# Fitting a minibinder to an acetyltransferase

A binder at this site has two chemical problems to solve: covering hydrophobic side chains on the target's helices, and finding hydrogen-bond partners for the polar backbone along its strands. The target is an acetyltransferase from a Hyphomicrobiales bacterium, and the sequence used here may be one domain of it.

Target sequence: MGAPFAGQGYMREVLPVLFPFLFGELALHRIEAACLPGNHASIRLLEGAGFRHEGLARGYLKIDGCWQDHLLFARLDGS

Starting design, a 79-residue minibinder: MKKRYIIEIFLYIGGGFPLLRFEVEEEEEEVERIVEELEEKVLEKYGIPVYVVSEPEGSGIDISEYVKEAKKKFREALQ

The predicted pose of the binder on its target:
């Protein structure tokens, strides 16, 4: 391993590795995801992995002293 | 004793960190195992970490320190 990481390439492969554990072994029915609204790479990654946009959460999480809006997504088991 | 925990997975995408989030109701030892398993599955397959944290329900609204630790972890992995 040694390839540089840019954009979404490597992370597209990470999510399929996690889903069997999350939906299978842990038997979850729903996983939420969140990202900053200007993070277009994250939006594309999440939608490509089967997450659906569900809304905007205003002041959702505090980062470095500032409450940040987040776009919210979710994926269901078998979606 | 089982309690409700929030588990968050920080994904690195081009300098940004979308997060996955879900809840489990489990004993603390099992929550620790879940966190370790998630990190190991990605590290073993790709040689690069994701950052996973767990918190009791009702905490974790300020993620500043988690974001800082995630950035540090990914910078070290990319050297």
């Amino acid at each position: 391993m040694g390839a540089p990481f840019a954009g979404q390439g490597y992370m597209r492969e990470v999510l399929p590795v996690l889903f069997p554990f999350l939906f299978g072994e842990l038997a979850l029915h729903r996983i939420e995801a969140a990202c900053l609204p200007g993070n277009h790479a994250s939006i594309r990654l999440l939608e490509g992995a089967g997450f659906r946009h569900e809304g905007l959460a205003r002041g959702y999480l505090k980062i470095d002293g500032c409450w940040q809006d987040h776009l919210l997504f979710a994926r269901l088991d078998g979606s | 004793m089982k309690k409700r925990y929030i588990i968050e997975i920080f994904l690195y995408i081009g300098g940004g960190f979308p997060l996955l989030r879900f809840e489990v109701e489990e004993e603390e030892e099992e929550v620790e195992r879940i966190v370790e398993e998630l990190e190991e599955k990605v590290l073993e397959k790709y040689g690069i970490p994701v950052y996973v944290v767990s918190e009791p329900e009702g905490s974790g609204i300020d993620i500043s320190e988690y974001v800082k630790e995630a950035k540090k972890k990914f910078r070290e992995a990319l050297q």

The binder's first helix lies along the target helix bearing Val14, Leu18 and Phe21. Its second strand pairs with the target backbone at Glu32 and Ala34, and the loop leading into its second helix pairs with target Lys62. Each candidate makes one edit to the best design so far. All structures and effects are computed, with outcomes taken from interface scores rather than experiments.

## The loop between the strands and the two helices

Y12L, in the loop between the binder's first two strands, leaves the score about the same. Tyr12 only grazes target Met11, and leucine likewise just brushes target Tyr10 and Met11. Neither side chain seems to contribute much to the interface, and the starting design stays.

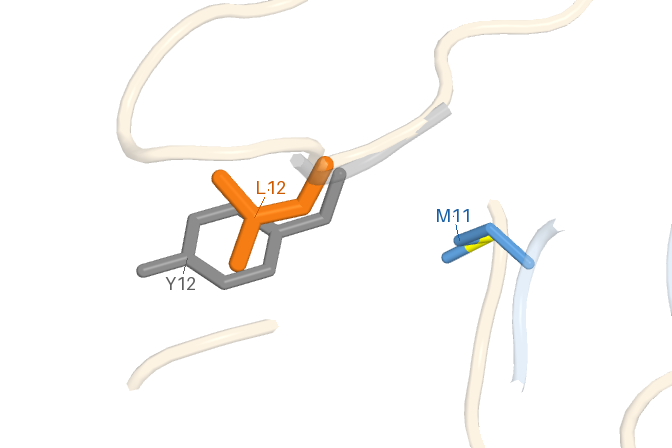
Y12L beside target Met11, with the old side chain in gray, the new one in orange and the target in blue. Dashes in these pictures mark polar contacts in a single prediction; the discussion ignores those that don't recur across predictions.

The candidate with E37R, in the first helix, is level with the starting design by the score. Glu37 rests against target Phe21, near the like charge of target Glu25. Arginine keeps the ring contact and forms a salt bridge with Glu25, but binder Arg33 loses its own bridge to that residue. One ion pair probably just replaces another, and the edit is not kept.

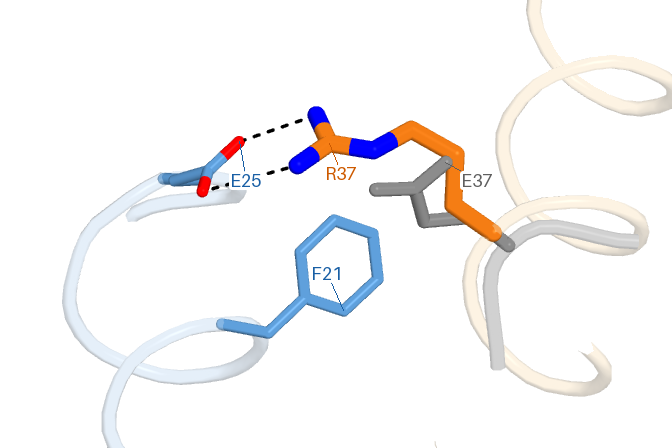
E37R with target Phe21 and Glu25.

At the start of the second helix, S64K is inferior by the score. Ser64 hydrogen-bonds to the backbone of target Asp64, whereas lysine finds no lasting partner. A nearby acid does not guarantee a salt bridge, and a short hydroxyl group appears better placed here than a long, charged chain.

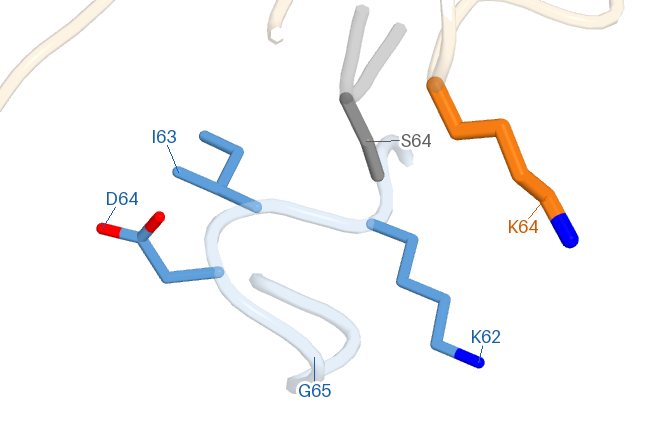
S64K with target Lys62, Ile63, Asp64 and Gly65.

Y46L, at the end of the first helix, is superior by the score and becomes the best design so far. Tyrosine contacts target Tyr10, Glu13, Val14 and Val17 and hydrogen-bonds to the Glu13 backbone. Leucine gives up that bond and the Tyr10 contact but keeps the rest. A compact aliphatic side chain may fit the valine surface better, even though it touches less of the target.

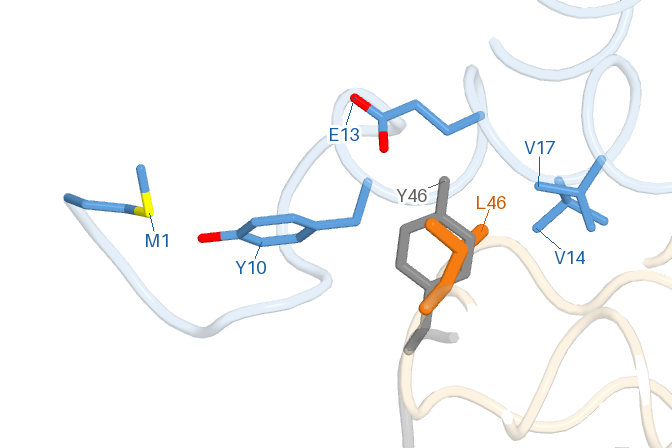
Y46L with target Tyr10, Glu13, Val14 and Val17.

## The loops flanking the second strand and first helix

With F17R, in the loop before the second strand, the candidate is far inferior by the score. Phe17 lies against target Ile63, while arginine leaves that residue and only skims target Gly7, Asn39, Ala41 and Ser42. The likely cost is the exchange of a hydrophobic contact for a charge with no acidic partner.

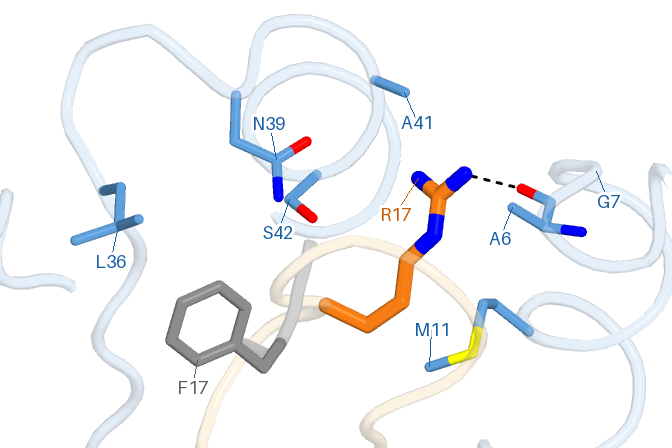
F17R with target Gly7, Asn39, Ala41 and Ser42 among the surrounding residues.

One position along, P18S proves inferior by the score. Proline sits against target Ser42, and serine hydrogen-bonds to it instead. Proline also restricts the backbone, so the new bond may fail to repay the loss of rigidity, particularly where water can offer the same bond.

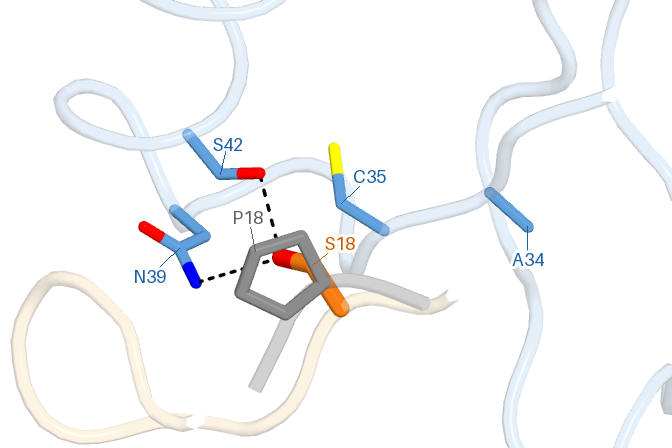
P18S with target Ala34, Cys35, Asn39 and Ser42.

I48M changes the loop after the first helix and is inferior by the score. Isoleucine contacts target Phe5 and Val14, but methionine holds no steady contact with the target. Both are hydrophobic, which suggests that the branched, less flexible shape of isoleucine matters here.

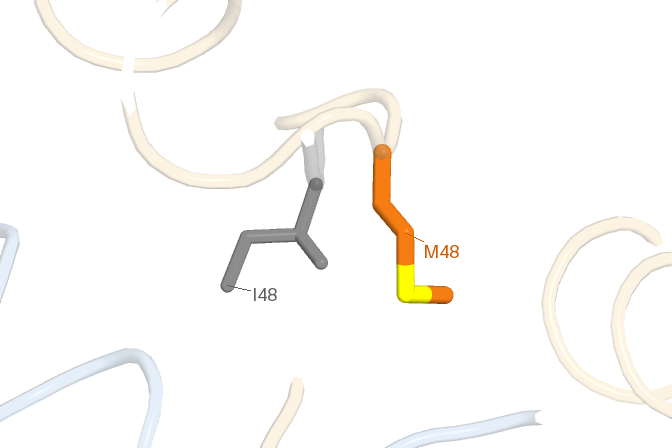
I48M with the old binder laid onto the new pose and no target residue close enough to draw.

Back in the loop between the strands, Y12F gives a candidate that is inferior by the score. Removing the hydroxyl ends a faint contact with target Met11. Elsewhere, binder Leu46 trades target Val17 for Tyr10, and binder Ile61 leaves target Trp67. These scattered shifts do not clearly explain the result.

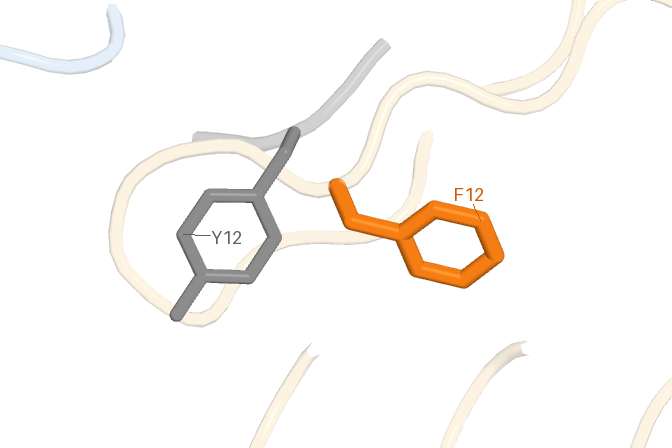
Y12F, with no target residue near enough to show.

## The inward and target-facing sides of the helices

By the score, S64V is far inferior to the best design so far. Valine has no hydroxyl to bond with the backbone of target Asp64 and merely grazes that residue. Lysine also loses this bond, which points to a real role for the serine. Valine's branching may add strain at the start of the second helix.

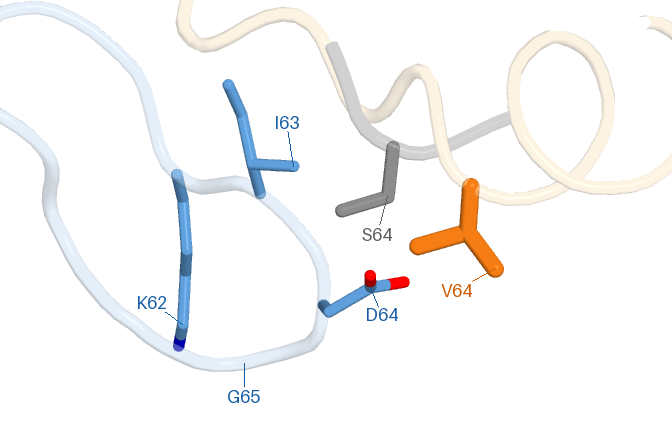
S64V beside the target stretch from Lys62 to Gly65.

Further along the second helix, F74A is far inferior by the score. Phe74 has only slight contact with target Met11 and alanine has none that persists, a small difference for so large an effect. The ring may support the binder's own fold. New contacts from binder Ser59 and Gly60 to target Tyr60 are consistent with a wider rearrangement.

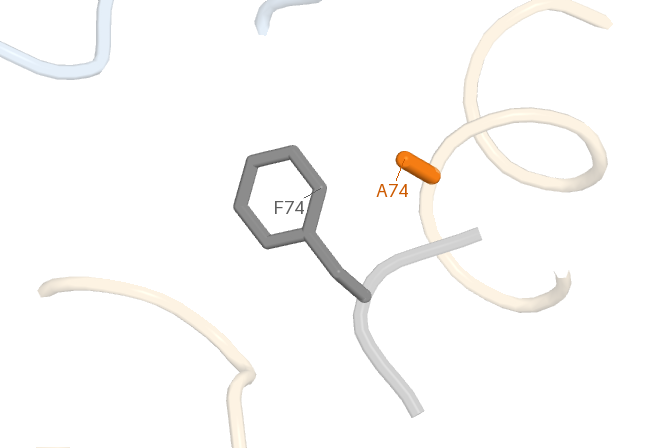
F74A with the old binder superimposed on the new pose and no target residue within drawing range.

I34T, in the first helix, comes out far inferior by the score. Isoleucine reaches target Phe21 and Leu26, while threonine keeps only Leu26, and the salt bridge from binder Arg33 to target Glu25 disappears. Threonine probably suffers from placing a hydroxyl among hydrophobic side chains that cannot bond with it.

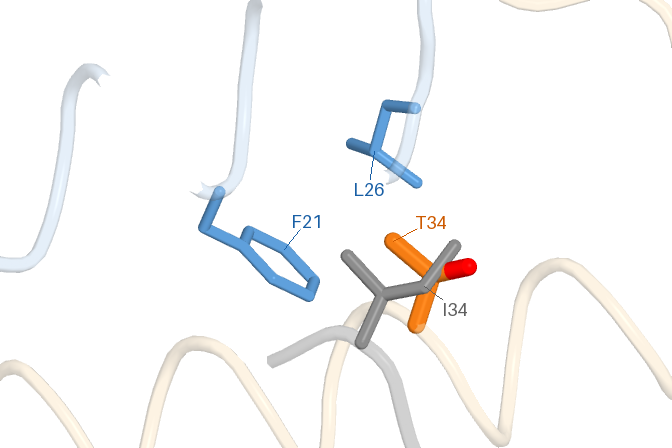
I34T with target Phe21 and Leu26.

## The first strand and the connecting loops

The first-strand edit E8F is superior by the score and is carried forward with Y46L. Neither glutamate nor phenylalanine makes a steady contact with the target, but binder Leu11 now reaches target Leu15, and binder Ile61 reaches target Leu61. The benefit is presumably indirect: phenylalanine suits strands and may improve the binder's internal packing.

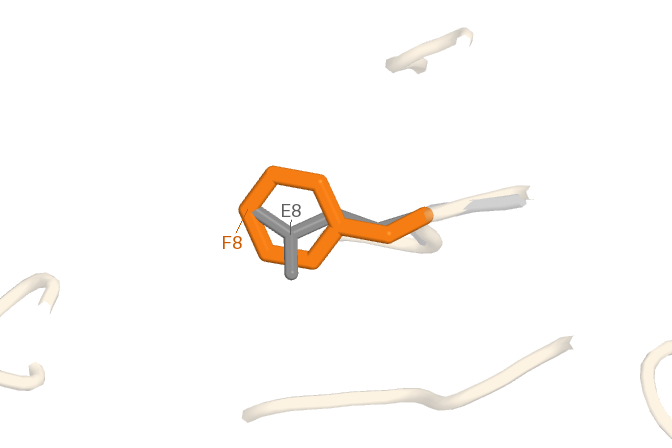
E8F, with no target residue close enough to appear.

Y12F, now made on the design containing Phe8, leaves the score essentially unchanged and is not kept. Tyrosine brushes target Ala6 and Met11, and phenylalanine brushes only Met11. The same edit is inferior on the earlier design, so its effect may depend on the surrounding sequence.

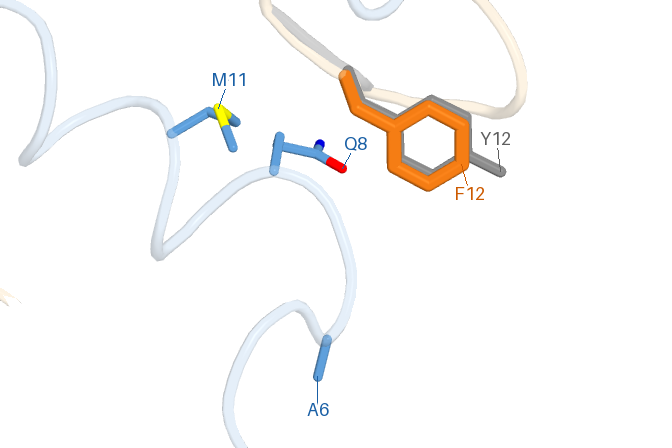
Y12F with target Ala6, Gln8 and Met11.

In the loop before the second helix, I61G is superior by the score and joins the best design so far. Glycine gives up the contact with target Leu61 but keeps the backbone hydrogen bond to target Lys62. Binder Ser64 gains hydrogen bonds to the Lys62 backbone, and binder Val67 settles against target Ile63. Glycine allows backbone angles that isoleucine disfavors, which may let the loop follow the target strand more closely.

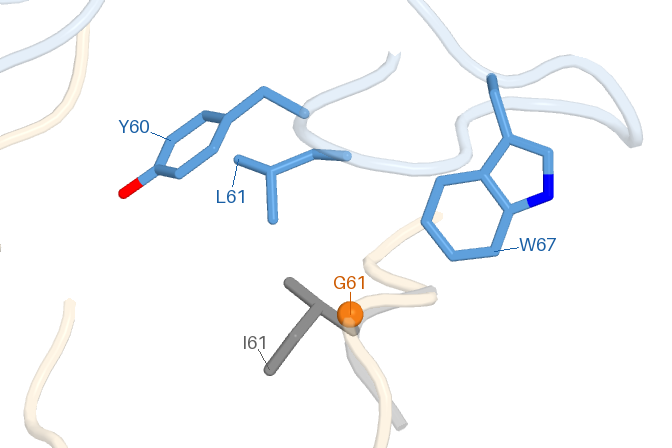
I61G with target Tyr60, Leu61 and Trp67.

## Charged edges and hydrophobic faces of the helices

K45E reverses a charge in the first helix and about ties with the best design so far, which stays in place. Both side chains lie against target Val17. That contact probably uses the methylene groups that lysine and glutamate share, so the charge at the tip matters little.

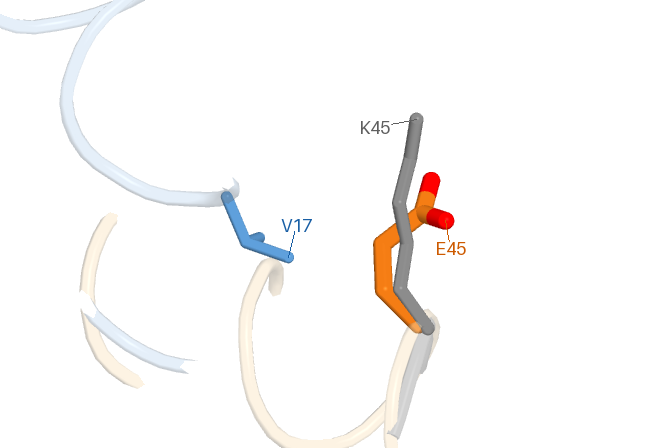
K45E with target Val17.

The score is about the same for K71R, in the second helix, and the edit is set aside. Lysine only just reaches target Asp64, whereas arginine forms a salt bridge with it. Ion pairs at the edge of an interface often yield little because both partners must shed water, which may be the case here.

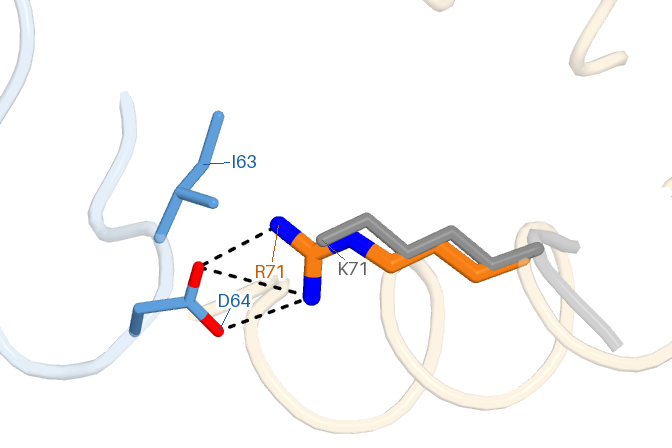
K71R with target Ile63 and Asp64.

I34V, in the first helix, is comparable by the score and is not carried forward. In this design isoleucine contacts target Leu26, and valine does the same. Valine is close to threonine in size and shape, so the contrast with I34T suggests that polarity is the problem there, although the two edits are made on different designs.

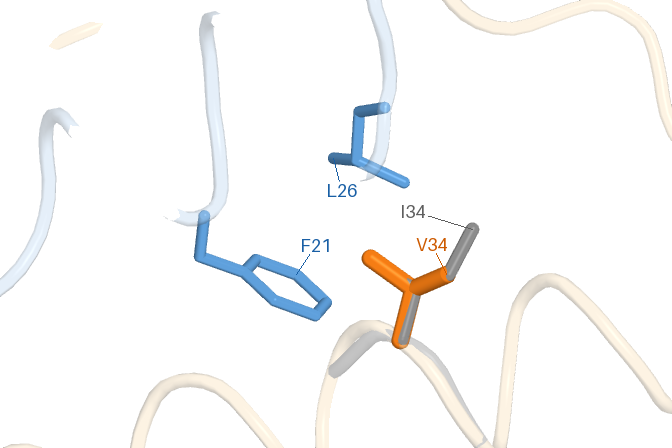
I34V with target Phe21 and Leu26.

One helical turn along, L38F is far inferior by the score. Leucine sits among target Leu18, Phe21 and Leu22, and phenylalanine keeps these and adds Leu26. However, binder Leu20 loses target Ile31, binder Val42 loses target Val14, and the salt bridge to target Glu25 passes from binder Arg33 to Lys41. The larger ring seems to act as a wedge, loosening the fit around it.

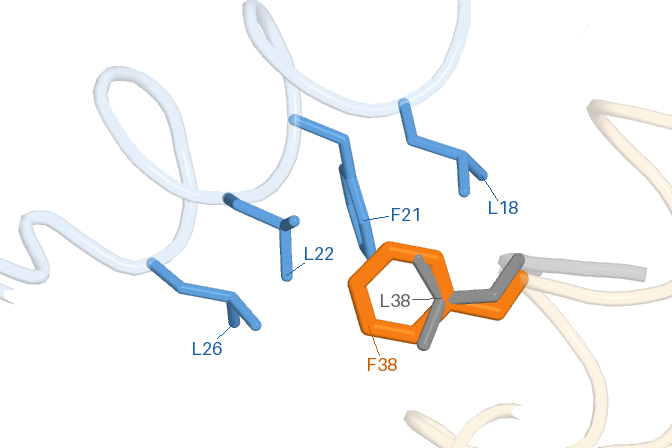
L38F with target Leu18, Phe21, Leu22 and Leu26.

## The whole interface

The best design overall carries Y46L, E8F and I61G. It is far superior to the starting design by the score, and its interface is predicted with confidence.

Final sequence: MKKRYIIFIFLYIGGGFPLLRFEVEEEEEEVERIVEELEEKVLEKLGIPVYVVSEPEGSGGDISEYVKEAKKKFREALQ

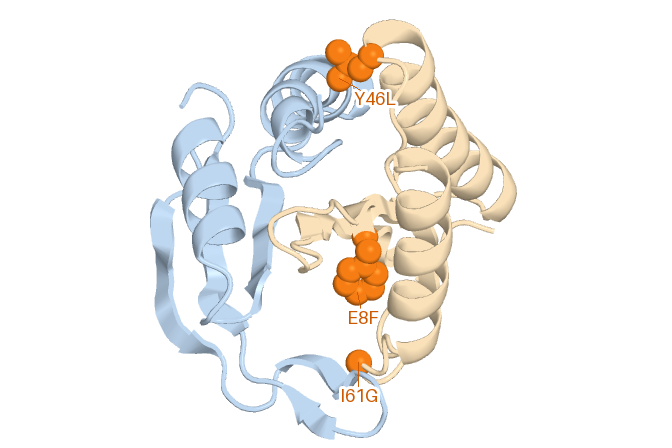
The final complex, with the target in pale blue, the binder in pale orange and the side chains that differ from the start as orange spheres.

Against the target's helical face, from Val14 to Leu26, the predictions favor medium-sized aliphatic side chains on the binder: isoleucine or valine at 34, leucine at 38 and 46, and isoleucine at 48. Binder Ile9, Leu11, Ile13, Leu20, Phe22 and Val42 extend the modelled hydrophobic interface, though no edit tests them.

Along the target's strands, the predicted interface rests on backbone pairing, from binder Leu19 and Arg21 to target Ala34 and Glu32, and from binder Gly61, Ile63 and Ser64 to target Lys62. Here the predictions favor flexible glycine at binder position 61 and the small hydroxyl of serine at 64. They also favor proline at 18 and phenylalanine at 8, 17 and 74, some of which may serve mainly to shape the binder.

Charge edits at binder positions 37, 45 and 71 bring no predicted gain. What the predictions disfavor is a polar side chain at 17, 18 or 34, methionine at 48, loss of the hydroxyl at 64 or the ring at 74, and aromatic bulk at 38, where leucine already appears to fill the space.